# Designing a minibinder for a YqgF-like resolvase

The target is a Holliday junction-type resolvase, a YqgF-like protein from Rhodanobacteraceae.

Target sequence: MSAALGARAGNVLGFDFGLRCIGVAVGTTLAASARPLTALTAHSGAPDWRELDALLRAWSPLALVVGLPLDGDGSEQPITRAARGFAGQMHQRYGLDVHLCDERHSSQEAARRFATQRAAGQRRKRDAAQLDALAAAVILESWLSETSCTRTCAT

Starting binder, 94 residues: GTRERVAYYQRRIAELEREQAILEARQQVVLRQVQALERDYPESDRRAQRRIERLKRRFRELDRKIQRLERIIQRAEPRLDQLEDRLEREERAQ

Computed backbone of the complex, before any changes:
């Protein structure tokens, strides 16, 4: 693990990758907290790169974090390979380190937080996008706390 | 009625979101100040390091306020959802 990244002050963007939707969150190296930002429509895992470019310009992050959607036993799935591909594309496009984080617990935690916020299970018209952005926040919080994350740079 | 209550919660959430955005803008200014000091001065410069630490404390104070607003917004949204659903039912009955 590089302690140098943890010592630098900066924004970090986190991503909950999905083939149809990519959740986005922001946090900083100065605090072990993150918050949901938005969700991006994706087509077979490809976002509108102009929207993502705008987020990069607005936040000028020093690093990016992508959740790895592993199977429950830790094995890779087709969506895992797509998530790695997305991370590689961002690395090539932006020149930033992209860290991969095991997300097996983050989806359950995001769902638990979402259910706590919703009393009766009533659906909002933006519930799916909110859940995706919340999942990205959980992923990013996990990475910032340096707990169960696998720190692998996508190169 | 229901329509007025929907409007109240919509306005309240918008106000909280605007306050959060103002705090976020202030927080980003503080972050850029920290980044500039870290870039311009070595870690051995004790005066610069004391200033950086004061800015980091200000950053964390703003972060706590932002996170508190986020929690308030998240608690208000289900109430707005319930009212919007009720209003839709009332309008369909018309």
């Amino acid at each position: 693990m590089s302690a140098a990244l943890g010592a630098r002050a900066g924004n970090v963007l986190g991503f909950d990758f999905g083939l149809r939707c990519i959740g986005v969150a922001v946090g900083t190296t100065l605090a072990a907290s993150a918050r949901p930002l938005t969700a991006l429509t994706a087509h077979s895992g490809a976002p509108d790169w102009r929207e993502l470019d705008a987020l990069l310009r607005a936040w000028s992050p020093l690093a990016l974090v992508v959740g790895l959607p592993l199977d429950g036993d830790g094995s890779e799935q087709p969506i895992t390979r797509a998530a790695r591909g997305f991370a590689g594309q961002m690395h090539q496009r932006y020149g930033l380190d992209v860290h991969l984080c095991d997300e097996r617990h983050s989806s359950q935690e995001a769902a638990r937080r979402f259910a706590t916020q919703r009393a009766a299970g009533q659906r909002r018209k933006r519930d799916a996008a909110q859940l995706d952005a919340l999942a990205a926040a959980v992923i990013l919080e996990s990475w910032l706390s340096e707990t169960s994350c696998t720190r692998t740079c996508a190169t | 009625g229901t329509r007025e209550r929907v409007a109240y919660y919509q306005r309240r959430i918008a106000e909280l979101e605007r306050e959060q955005a103002i705090l976020e803008a202030r927080q980003q200014v503080v972050l850029r100040q920290v980044q500039a000091l870290e870039r311009d001065y070595p870690e051995s410069d004790r005066r610069a390091q004391r200033r950086i630490e004061r800015l980091k404390r200000r950053f964390r104070e703003l972060d706590r306020k932002i996170q508190r607003l986020e929690r308030i917004i998240q608690r208000a949204e289900p109430r707005l959802d319930q009212l919007e659903d009720r209003l839709e039912r009332e309008e369909r009955a018309q």

All structures and binding effects here are computed predictions rather than measurements.

## The helices facing target Ala9, Leu30 and Ser33

Does a variant with Q28W and F59L bind more tightly than the starting design, our first reference? On binder helix 1, Gln28 hydrogen-bonds to target Asn11 and rests against target Trp59. On helix 2, Phe59 contacts target Thr28 and Leu30.

No, it is predicted to bind far less tightly, with no reliable placement on the target. A bulky tryptophan may spoil glutamine's polar fit, but either substitution could be responsible. Neither is kept.

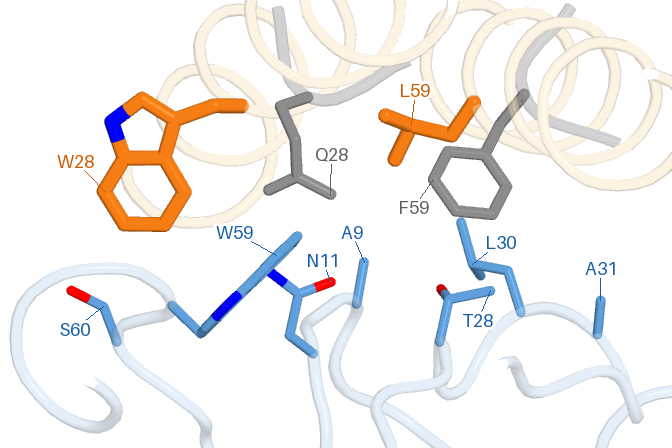
Q28W and F59L near target Asn11, Thr28, Leu30 and Trp59, with old side chains gray, new ones orange and target residues blue. Throughout, dashed lines are the polar contacts of just the one model drawn; only those that persist from model to model count as bonds in the text.

Binder Val34, on helix 1, sits against target Ala9. Does V34K make the association less stable?

Yes, the modelled association is far less stable, and no convincing complex emerges. Lysine's length and charge probably suit this small nonpolar contact poorly, so valine stays.

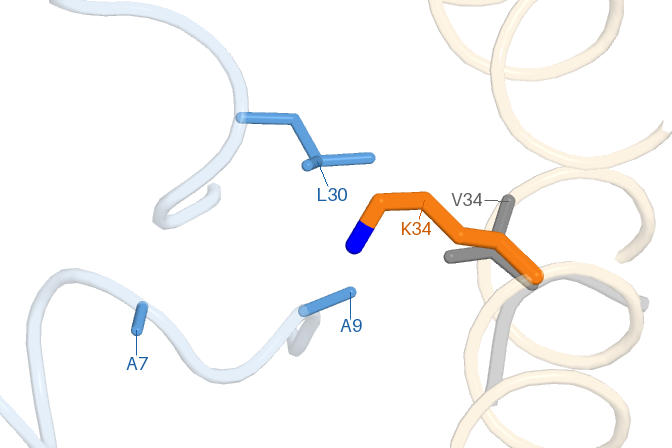
V34K laid onto the reference pose, beside target Ala7, Ala9 and Leu30.

On helix 2, binder Gln67 leans on target Ser33. Would you expect Q67N to destabilise the complex?

No, predicted stability stays about the same. The shorter amide hydrogen-bonds to Ser33, perhaps offsetting packing lost at target Gln117 and Arg118. The reference keeps Gln67.

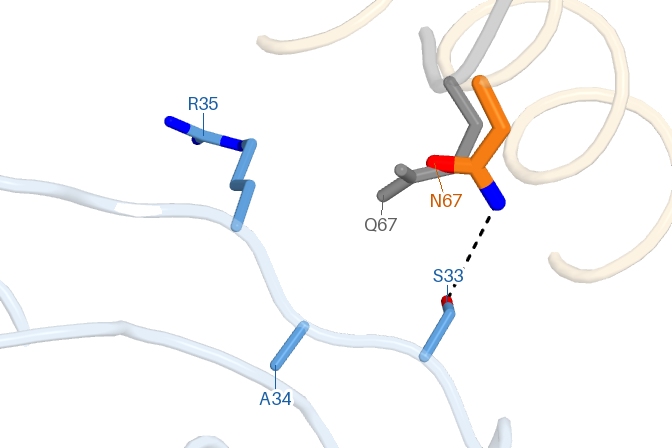
Q67N beside target Ser33, Ala34 and Arg35.

Binder Lys56, also on helix 2, lies against target Leu30. What does K56A do to the interaction?

It tightens the predicted interaction, and this variant becomes the reference. Ala56 only grazes Leu30 and some packing elsewhere disappears, so the contacts do not explain the gain. Alanine's preference for helices, or the removal of a charge beside leucine, may help.

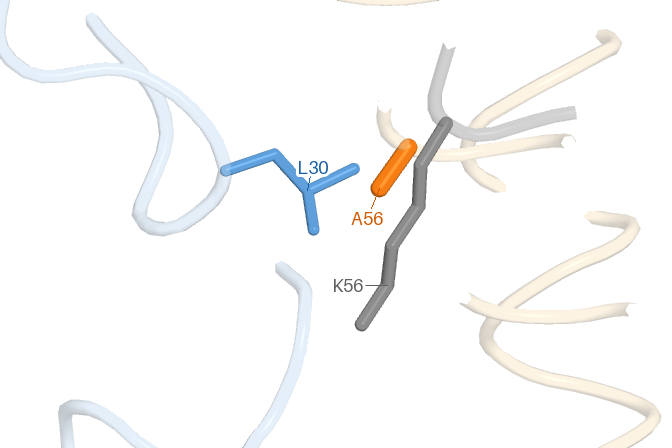
K56A next to target Leu30.

## Along the target's N-terminal segment

Imagine changing only binder Glu43, a loop residue that brushes target Met1 and Ser2. How would the affinity of E43R compare?

Predicted affinity is roughly unchanged. Arg43 hydrogen-bonds to the backbone of target Gly6, but a bond between potentially mobile segments may be worth little. The substitution is not kept.

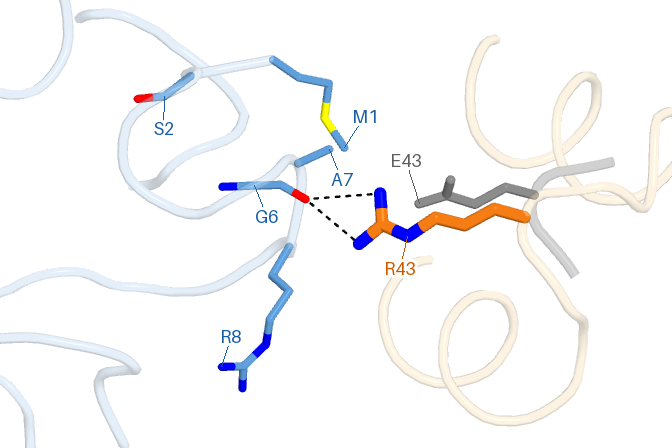
E43R near target Met1, Ser2 and Gly6.

Binder Gln35, on helix 1, presses against target Ala9 and hydrogen-bonds to its backbone, while Leu80 on helix 2 hardly reaches target Arg126. Should the combination of Q35N and L80Q be avoided?

Yes, predicted binding drops, and the reference stands. Asn35 loses the hydrogen bond, Gln80 finds no lasting partner, and the salt bridge from binder Glu84 to target Arg126 disappears. Asparagine may be too short to reach the backbone, though the two substitutions cannot be judged separately.

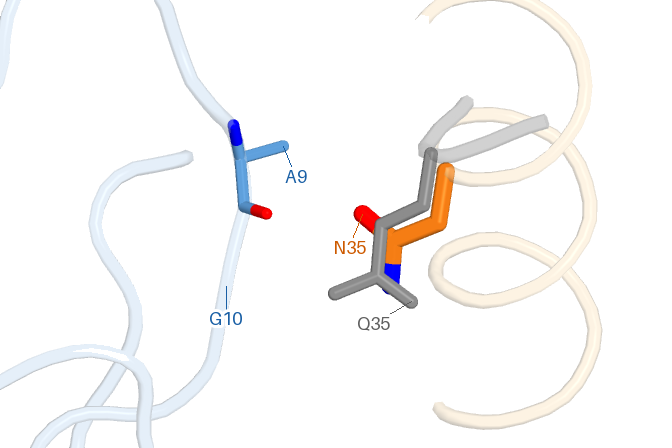
Q35N beside target Ala9 and Gly10.

One helical turn away, binder Leu31 covers target Ala9 and Gly10. Does the L31A variant bind more tightly than the reference?

No, it is expected to bind far less tightly, and its position on the target becomes uncertain. Alanine and glycine offer little bulk, so the binder probably needs leucine's reach to close the gap. Leu31 stays.

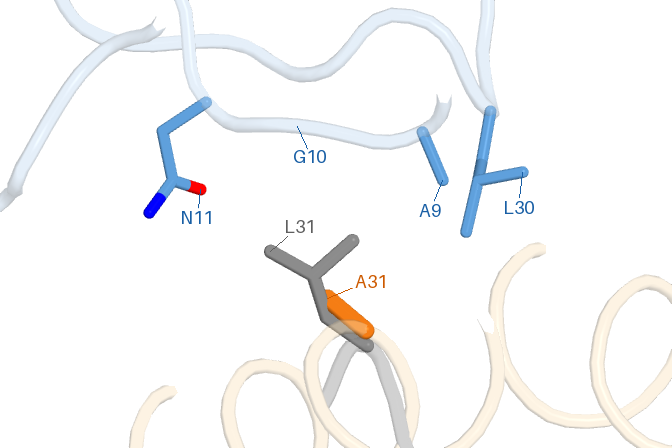
L31A laid onto the reference pose, near target Ala9, Gly10 and Leu30.

## Around target Arg118, Ala9 and Leu30

Binder Pro78, on helix 2, contacts target Arg118. Does P78W make the association less stable?

No, computed stability is about the same. Trp78 rests against target Arg123 instead, apparently an even trade. Proline often strains a helix, but this replacement brings no clear benefit and is left behind.

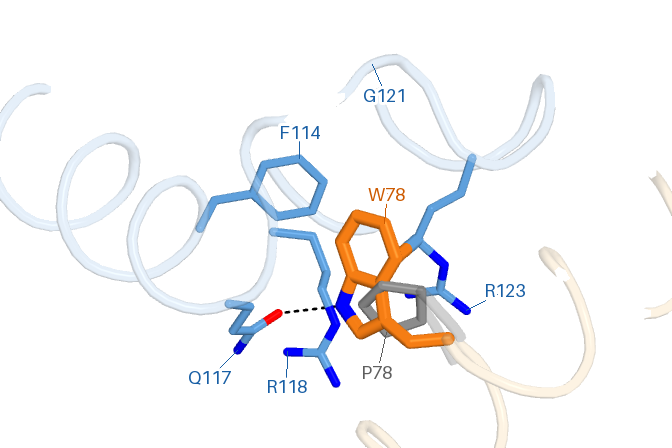
P78W among target Gln117, Arg118 and Arg123.

On helix 1, binder Glu38 touches target Ala9 and hydrogen-bonds to its backbone. On helix 2, Phe59 meets target Thr28 and Leu30. Would you expect E38Q with F59V to destabilise the complex?

No, the complex is predicted to be far more stable, and both substitutions enter the reference. Gln38 hydrogen-bonds to the backbones of target Ala7 and Ala9 and lies along Arg8. Val59 keeps the Leu30 contact, while binder Gln28, Ala56 and Asp63 gain packing against target Trp59, Leu30 and Ala31, respectively.

Unlike glutamate, glutamine can both donate and accept hydrogen bonds, which suits an exposed backbone. The smaller valine may also let the helices settle closer. Neither substitution can be credited alone.

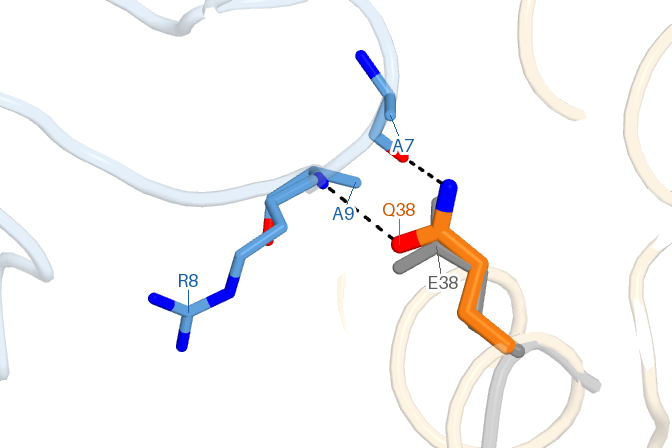
E38Q alongside target Ala7, Arg8 and Ala9.

Binder Leu31 now nestles against target Ala9, Gly10 and Leu30. What does L31D do to the interaction?

It greatly loosens the predicted interaction, leaving no dependable bound arrangement, and is discarded. Like alanine, aspartate lacks leucine's nonpolar bulk, and burying its charge would probably add a further cost.

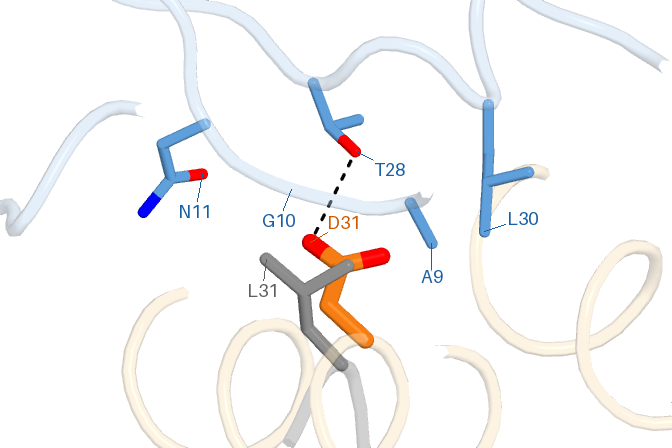
L31D near target Ala9, Gly10 and Leu30.

Binder Arg60, on helix 2, lies against target Leu30 and hydrogen-bonds to its backbone. How would a version differing only by R60G compare in affinity?

Its predicted affinity is lower, so Arg60 stays. Gly60 makes no persistent contact with the target. The lost hold on Leu30 is a likely cause, and glycine may also make the helix less stable.

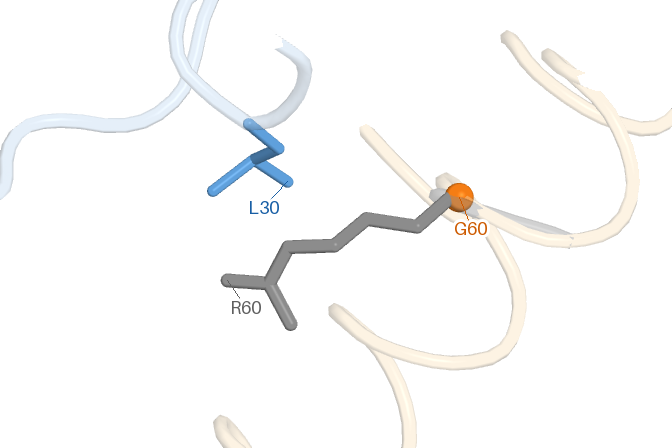
R60G beside target Leu30.

## Helix 2 and the target's arginines

Binder Asp81 forms salt bridges with target Arg118 and Arg126, but also sits near the negative charge of target Asp127. Should D81N be avoided?

Not necessarily: it is predicted to be neutral, though it is not adopted. Asn81 hydrogen-bonds to Arg126. Relief from repulsion may roughly balance the loss of the salt bridges.

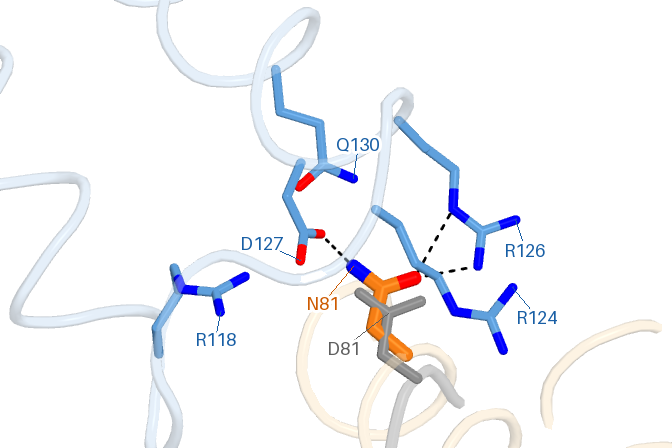
D81N among target Arg118, Arg126 and Asp127.

Binder Ile66 rests on Arg35, in a strand of the target. Does the I66V variant bind more tightly?

No, it is modelled to bind about as tightly. Valine, one carbon smaller, only skims Arg35, suggesting that this packing contributes little. The reference retains isoleucine.

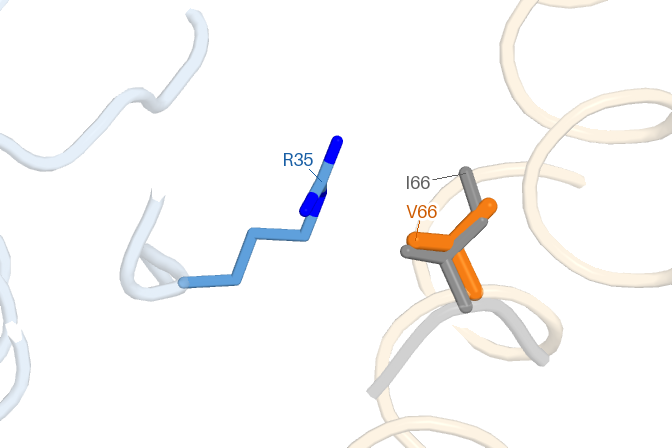
I66V next to target Arg35.

Back at binder Asp81, with its bridges to target Arg118 and Arg126, does D81E make the association less stable?

No, predicted stability hardly changes, and the reference stands. Glu81 keeps the Arg118 bridge and touches target Arg124, but remains close to Asp127. The longer acid seems to face a similar mix of attraction and repulsion.

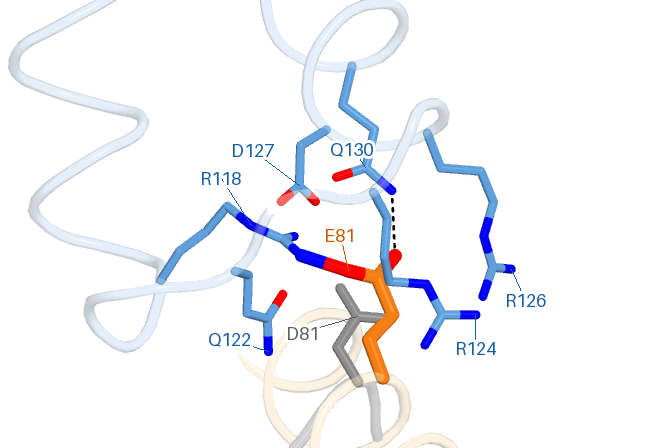
D81E near target Arg118, Arg124 and Asp127.

Binder Pro78 still leans on target Arg118. Would you expect P78E to destabilise the complex?

No, modelled stability stays much the same. Glu78 finds no consistent partner despite the nearby arginines. Together with the tryptophan variant, this suggests that position 78 matters little to binding. Proline remains.

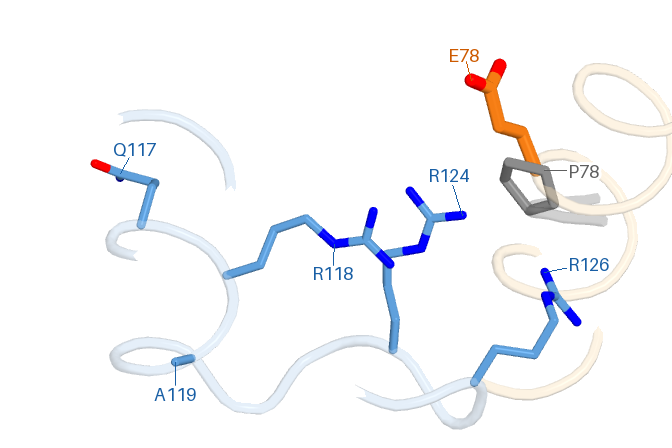
P78E near target Gln117, Arg118 and Arg126.

What does D81S do to the interaction, given that binder Asp81 pairs with target Arg118 and Arg126 while lying close to Asp127?

It tightens the predicted interaction and joins the reference. Ser81 hydrogen-bonds to target Asp127, and binder Glu88 gains a salt bridge with target Arg124. Asparagine also removes the charge yet brings no gain, so the benefit probably depends on serine's small hydroxyl side chain turning Asp127 into a partner.

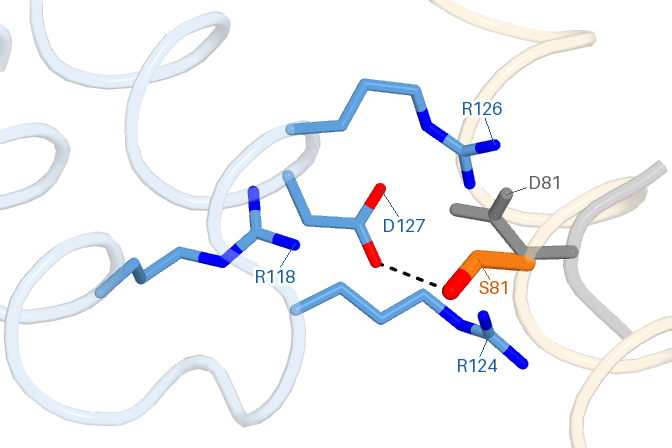
D81S among target Arg118, Arg124, Arg126 and Asp127.

## Opposite ends of the interface

Binder Leu31 covers target Ala9 and Gly10, while Glu84 on helix 2 forms salt bridges with target Arg124 and Arg126. Imagine making L31V and E84M together. How would affinity compare?

Predicted affinity is far lower, and neither is kept. Val31 makes only glancing contacts, Met84 has no stable partner, and binder Ala56 loses its packing against target Leu30. A shortfall in reach would fit the other Leu31 variants, but the missing salt bridges may matter too.

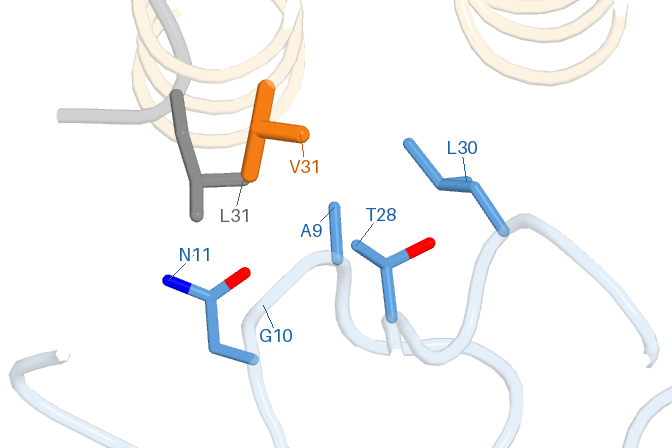
L31V near target Ala9, Gly10, Thr28 and Leu30.

## The interface as a whole

The best design carries E38Q, K56A, F59V and D81S. It is predicted to bind far better than the start, with a confidently modelled interface.

Its sequence: GTRERVAYYQRRIAELEREQAILEARQQVVLRQVQALQRDYPESDRRAQRRIERLARRVRELDRKIQRLERIIQRAEPRLSQLEDRLEREERAQ

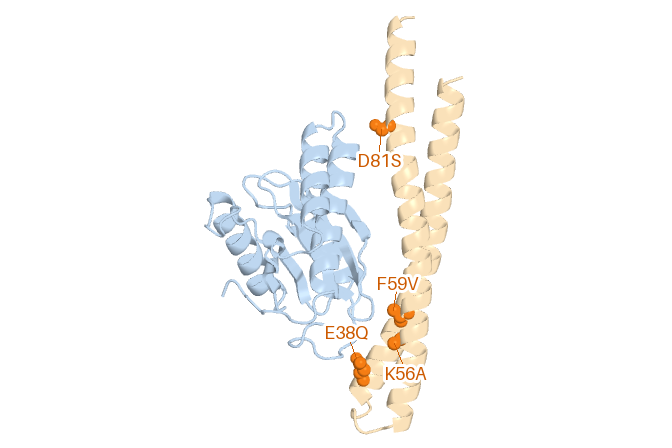
The final complex, with the target pale blue, the binder pale orange and side chains that differ from the start as orange spheres.

The predictions favor a helix 1 that fits closely against the target's Ala7 to Asn11 segment. That means leucine at binder position 31 and a compact nonpolar residue such as valine at 34. Around them, glutamines at 35 and 38 bond to the target backbone and Gln28 bonds to target Asn11, although the outcomes for all three come from paired substitutions.

On helix 2, they favor small nonpolar side chains facing target Leu30, namely Ala56 and Val59 (the latter assessed only with Gln38), plus Arg60 to reach its backbone. Farther along, serine at 81 suits target Asp127, while acids at 84, 85 and 88 pair with target Arg124, and Glu84 also with Arg126. Binder positions 43, 66, 67 and 78 tolerate the substitutions tried.

The clearest things to avoid, on these predictions, are shrinking Leu31, placing a charge at 31 or 34, and replacing Arg60 with glycine.